# Designing a minibinder against an IS200/IS605 family transposase

The target is a bacterial IS200/IS605 family transposase.

Target sequence: MSSTHLSLHYHIIFGTKNHQPMIQSAWRGDLHAYLGGIIRTANGIAESVGGVSDHVHLLVGLRATHRLADVLRELKSVSSGWVHDEIGLSNFAWQEGYGAFTVSPSEPGAVRRYIEQQAEHHRTRTFREEYLELLRRSGAEFDERYVWY

Starting binder sequence: MSLKELIDEFERLIKEYGRLLREGKDEEKEEETFQKIQETYAEMKEARRENPDEDVYEERKRVIEVMKKIAKELSKDKKIFIPAALRTFKYILQ

All structures and binding effects described here are computed, and none has been measured.

## Step 1: Y91D

The binder's Tyr91, in helix 4, rests against the target's Glu74, Ser77 and Val78. Would you expect aspartate here to help the binder engage?

No, it is predicted to hinder engagement, so the starting sequence remains the working design. The variant has no reliable bound arrangement. Aspartate removes a broad ring and brings negative charge toward Glu74, and either could be responsible.

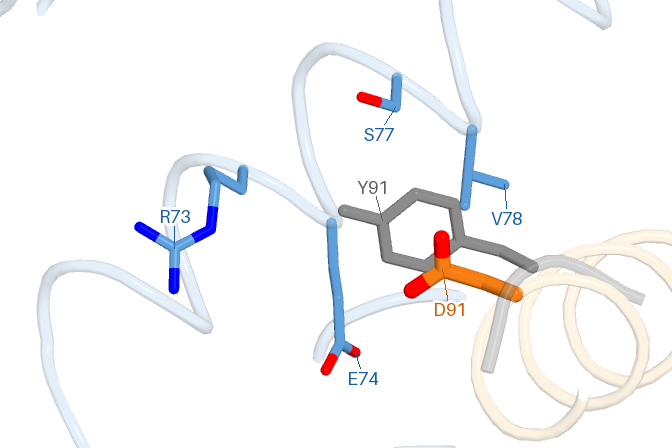
Y91D is laid onto the earlier pose, with the old side chain gray, the new one orange, and target Arg73, Glu74, Ser77 and Val78 blue. In every panel, a dashed line is a polar contact in that particular model; a bond that most other predictions lack is treated as absent in the text.

## Step 2: R87F

Binder Arg87, in helix 4, lies against target Trp82 and Asp85 and forms salt bridges with Asp85 and Glu86. Does phenylalanine make the binder stick better?

No, predicted binding stays roughly where it was, and arginine stays. The ring touches target Tyr34, Gly81, Trp82, Asp85 and Glu86, while binder Lys90 now pairs with Asp85. These gains may offset the loss of arginine's salt bridges and some contacts elsewhere.

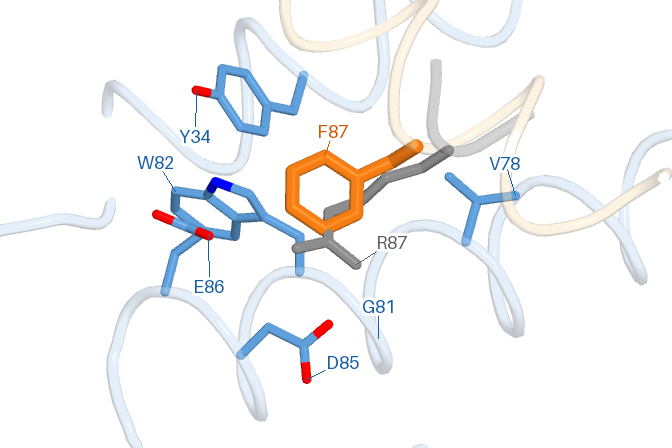
R87F is shown with target Tyr34, Trp82, Asp85 and Glu86.

## Step 3: Y41L

In helix 2, binder Tyr41 contacts target Thr41 and Ala42 and hydrogen-bonds to Glu74. What does leucine here do to binding strength?

Computed binding strength decreases, and the replacement is dropped. The binder cannot be placed on the target with confidence. Leucine is hydrophobic, but it may lack the reach and flat face this position needs.

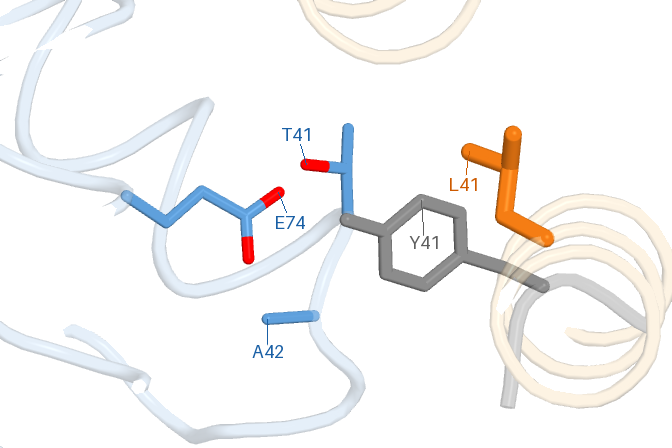
Y41L appears beside target Thr41, Ala42 and Glu74.

## Step 4: R87K

Binder Arg87 pairs with the target's acidic Asp85 and Glu86. Does exchanging it for lysine, also positively charged, affect binding?

It seems to: modelled binding weakens, so arginine remains. No dependable pose emerges, leaving no contacts to explain the loss. Since uncharged phenylalanine is tolerated, positive charge is probably not what decides this position.

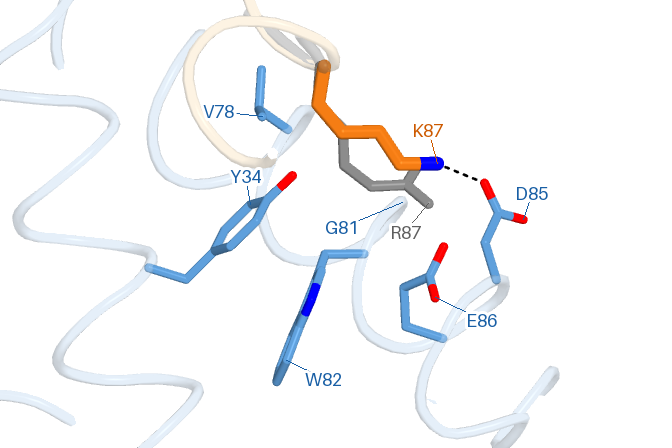
R87K is drawn among target Tyr34, Trp82, Asp85 and Glu86.

## Step 5: F34V

Binder Phe34, in helix 2, leans on target Arg40. Is the valine variant worth synthesizing if your goal is tighter binding?

Probably not; predicted binding looks about the same, and Phe34 is retained. Valine only grazes Arg40, and the salt bridge from binder Glu46 to target Arg67 disappears. The full ring appears dispensable here.

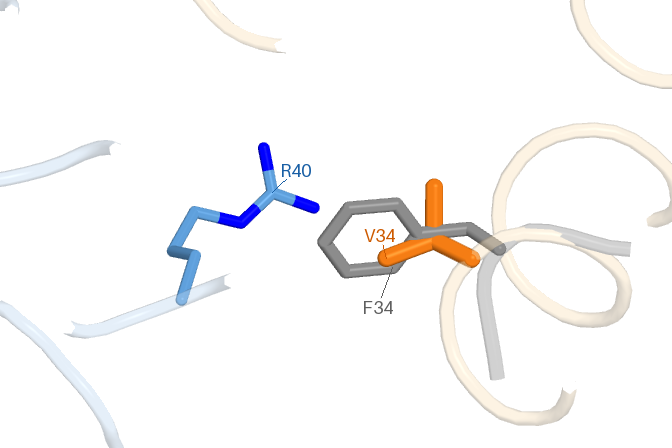
F34V is shown next to target Arg40.

## Step 6: Y41N

Binder Tyr41 meets target Thr41 and Ala42 and offers a hydrogen bond to Glu74. Does the small, polar asparagine reduce the binder's hold?

Yes, the predicted hold is reduced, and tyrosine stays. As with leucine, the bound arrangement is uncertain. A polar and a nonpolar replacement both fall short, which points toward the ring's size or shape.

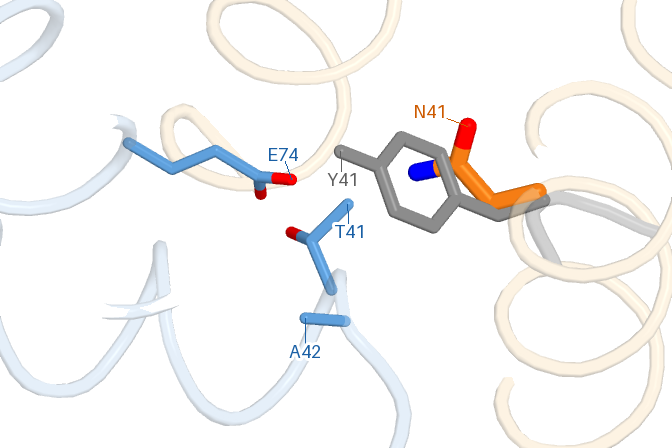
Y41N is overlaid on the earlier pose beside target Thr41, Ala42 and Glu74.

## Step 7: Y91L

Binder Tyr91 covers target Glu74, Ser77 and Val78. Would you expect leucine to help engagement?

No, the prediction is that it hinders engagement, and the working design is unchanged. No trustworthy pose is found. Leucine is uncharged, so repulsion cannot account for both results at this position; losing tyrosine's broad side chain is the likelier common cause.

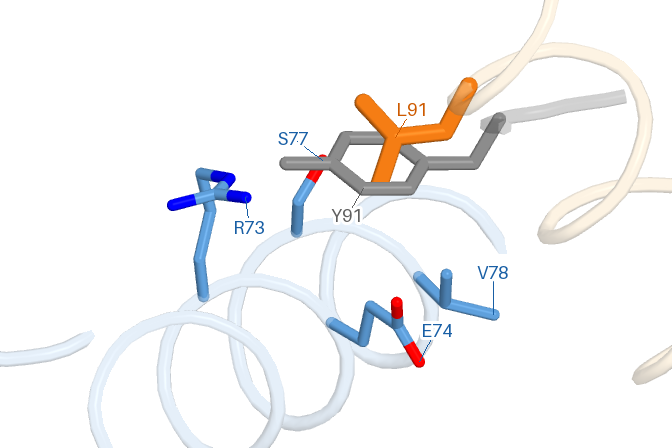
Y91L appears with target Arg73, Glu74, Ser77 and Val78.

## Step 8: T88Y

Binder Thr88, in helix 4, sits against target Thr41. Does the much larger tyrosine make the binder stick better?

No, computed binding stays roughly level, and threonine is kept. Tyr88 reaches target Thr41, Ala42 and Glu74, hydrogen-bonding to the last. Meanwhile, binder Tyr41 loses its own Ala42 contact and Glu74 hydrogen bond. One tyrosine seems to take over the other's work, with little net gain.

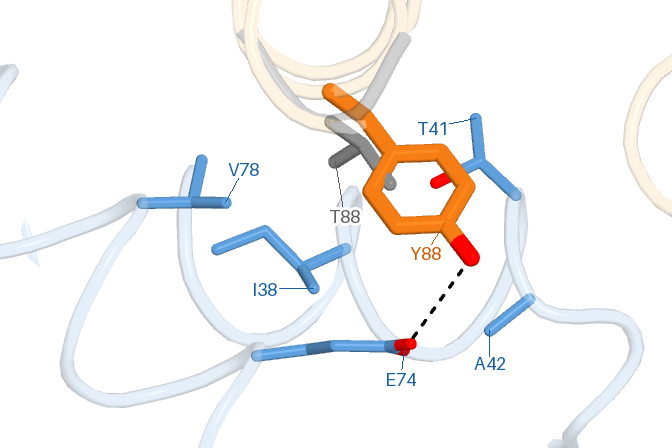
T88Y is drawn with target Ile38, Thr41, Ala42, Glu74 and Val78.

## Step 9: A84Q

Binder Ala84, in helix 4, nestles against target Tyr34 and Gly37. What is the impact of glutamine on binding strength?

Predicted binding strength decreases, so alanine remains. The variant settles into no convincing pose. Glycine lets a neighbouring helix come very close, and a long side chain opposite Gly37 probably obstructs that approach.

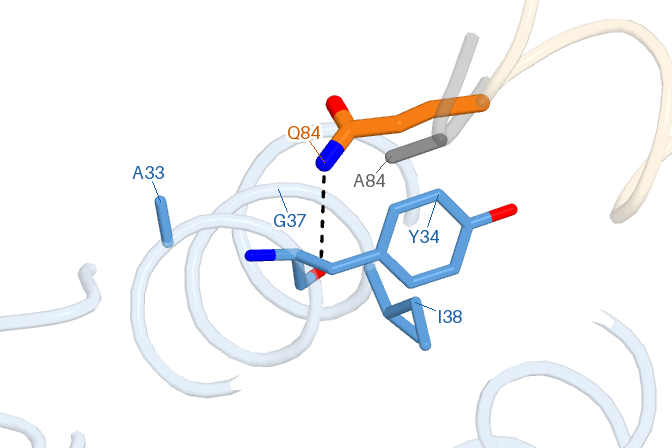
A84Q is shown with target Ala33, Tyr34, Gly37 and Ile38.

## Step 10: R87G

Binder Arg87 touches target Trp82 and makes salt bridges to Asp85 and Glu86. Does glycine, which removes the side chain altogether, affect binding?

It seems to: predicted binding improves greatly, and R87G enters the working design. Gly87 only brushes target Tyr34 and Val78. Binder Lys90 gains a salt bridge to target Asp85, while binder Glu46 loses its bridge to target Arg67.

Both shifts also occur with phenylalanine, so the contacts do not explain the gain. Perhaps removing bulk lets the helix seat more comfortably than arginine, lysine or phenylalanine allows.

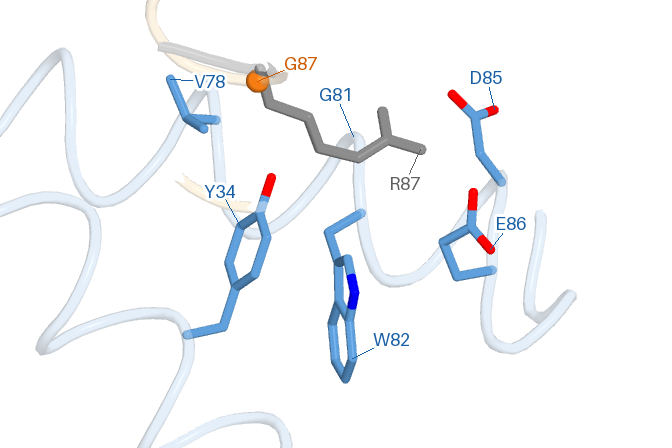
R87G appears among target Tyr34, Val78, Trp82, Asp85 and Glu86.

## Step 11: A85M

Binder Ala85, in helix 4, makes only glancing contact with target Thr41. Is the methionine variant worth synthesizing for tighter binding?

Yes, likely so: modelled binding improves, and A85M is carried forward. Met85 still only skims Thr41. Binder Tyr41 loses its contact with target Ala42 and its hydrogen bond to Glu74, and binder Ile80 leaves target Ala33. These changes offer no clear reason for the improvement.

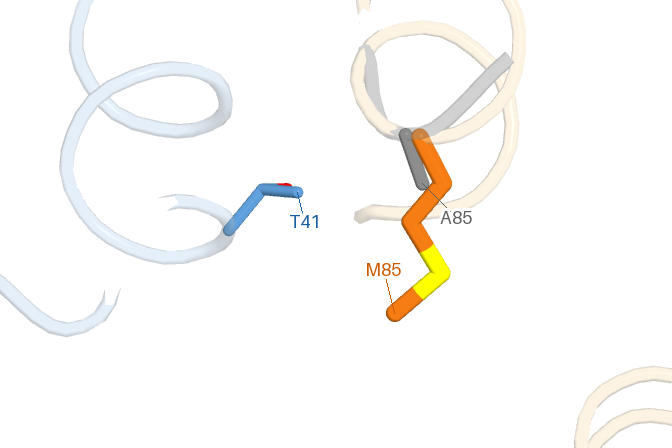
A85M is drawn beside target Thr41.

## Step 12: Y41F

In the working design, binder Tyr41 now rests only on target Thr41. Does removing its hydroxyl, by changing to phenylalanine, reduce the hold?

No, the computed hold is about the same, and tyrosine stays. Phe41 keeps the Thr41 contact, although binder Arg49 loses a salt bridge to target Asp70. Alongside the earlier leucine and asparagine results, this suggests that the ring matters more than the hydroxyl.

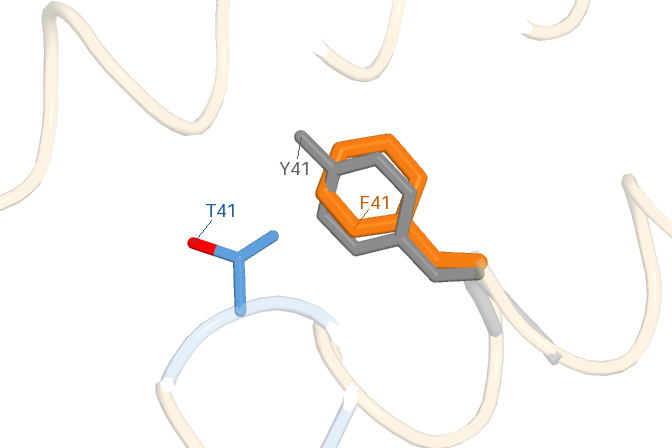
Y41F is shown beside target Thr41.

## Step 13: F34N

Binder Phe34 still lies against target Arg40. Would you expect asparagine to help engagement?

No, it is expected to hinder engagement, and it is set aside. Asn34 makes no lasting target contact. Binder Ile80 gains contacts with target Ala33 and Tyr34, but binder Pro83 and Ala84 lose their packing against target Tyr34 and Ile38, respectively. Given valine's earlier result, the trouble may be a side chain that is both small and polar.

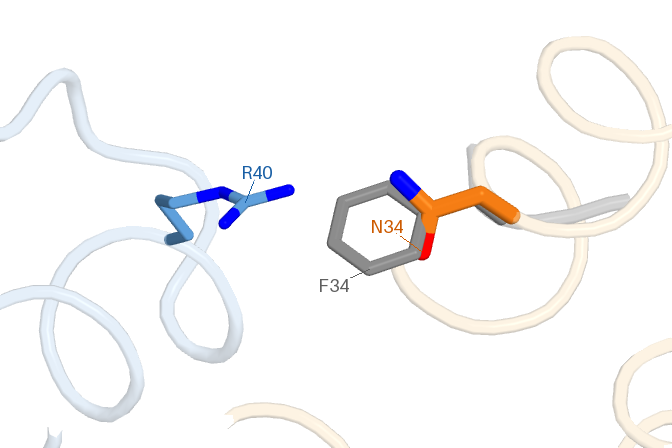
F34N appears with target Arg40.

## Step 14: A84Y

Binder Ala84 now fits against target Tyr34, Gly37 and Ile38. What does tyrosine here do to binding strength?

Predicted binding strength falls sharply, and alanine is kept. Tyr84 touches Tyr34 and Gly37 but loses Ile38. Binder Pro83 no longer packs against target Tyr34, and binder Arg49 loses its bridge to target Asp70, although binder Tyr41 regains its hydrogen bond to target Glu74. As with glutamine, bulk probably disrupts a close fit.

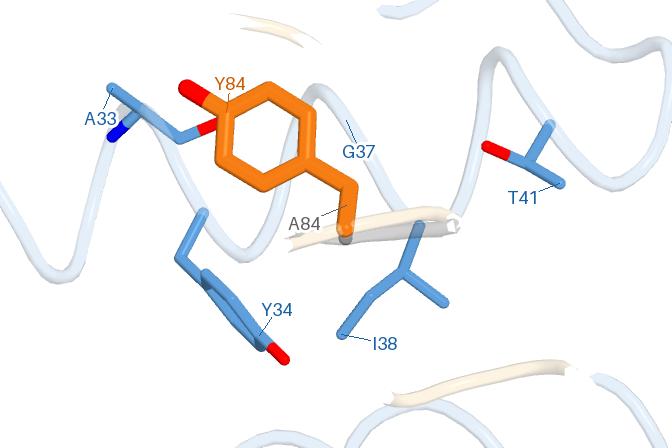
A84Y is drawn with target Ala33, Tyr34, Gly37, Ile38 and Thr41.

## Step 15: P83Q

Binder Pro83, in helix 4, touches target Tyr34 and hydrogen-bonds to it through the backbone. How does glutamine change binding strength?

Computed binding strength increases, and P83Q joins the working design. Gln83 preserves both Tyr34 interactions and adds packing and hydrogen bonds with target Trp82 and Glu86. Binder Ile80 also settles against target Asp30, Ala33 and Tyr34.

Binder Arg49 loses both its closeness to the like-charged target Arg67 and its bridge to Asp70, and binder Ala84 leaves target Ile38. The gain plausibly comes from glutamine's amide reaching polar partners that proline cannot.

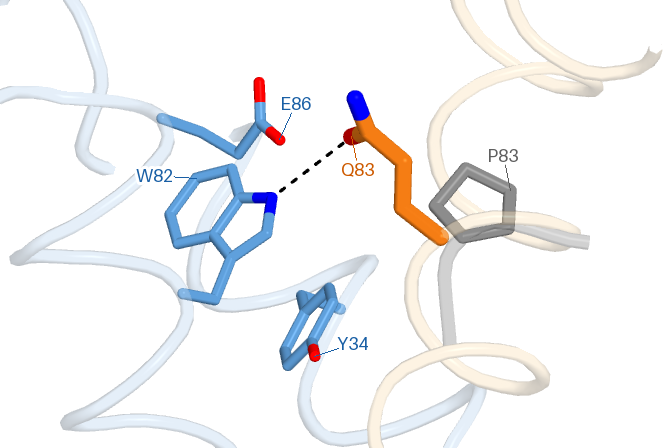
P83Q is shown with target Tyr34, Trp82 and Glu86.

## Step 16: F34H

Binder Phe34 continues to lean on target Arg40. Does histidine, a smaller and more polar ring, affect binding?

It doesn't appear to in the prediction, so phenylalanine stays. His34 makes only faint contact with Arg40, and binder Ala84 regains target Ile38. As with valine, close packing on Arg40 seems optional at this position.

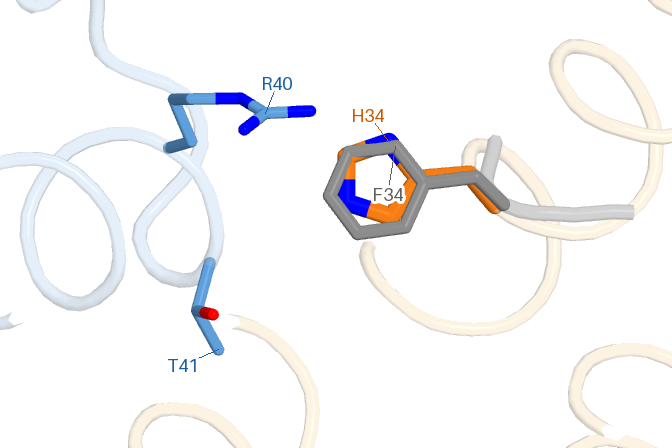
F34H appears beside target Arg40 and Thr41.

## The final design and what this target wants

The best design carries P83Q/A85M/R87G. It is predicted to bind far better than the starting binder, with a confidently modelled interface.

Final binder sequence: MSLKELIDEFERLIKEYGRLLREGKDEEKEEETFQKIQETYAEMKEARRENPDEDVYEERKRVIEVMKKIAKELSKDKKIFIQAMLGTFKYILQ

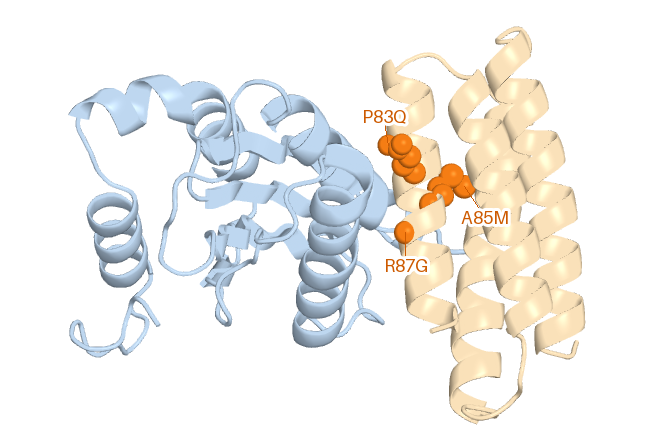
The whole final complex shows the target in pale blue and the binder in pale orange, with the changed side chains of P83Q/A85M/R87G as orange spheres.

The predictions favor a binder whose helix 4 lies close against the target's helices. That calls for small residues at two binder positions: alanine at 84, opposite target Tyr34 and Gly37, and glycine at 87, even at the cost of arginine's salt bridges. Nearby, binder Gln83 supplies hydrogen bonds to target Trp82 and Glu86, and Met85 is favored for reasons the contacts leave open.

Aromatic side chains are favored at binder position 91, over target Glu74, Ser77 and Val78, and at position 41, where tyrosine or phenylalanine rests on target Thr41. Binder position 34 is more forgiving, accepting phenylalanine, valine or histidine.

The modelled interface also includes packing by binder Gln38, Ile80, Phe81 and Thr88, and salt bridges from binder Lys45, Lys76 and Lys90 to target Glu74, Asp30 and Asp85, respectively. Of these binder residues, only Thr88 is varied here, and tyrosine there brings no predicted advantage.

The predictions argue against bulk at binder position 84, lysine at 87, asparagine at 34, and giving up the ring at 41 or 91.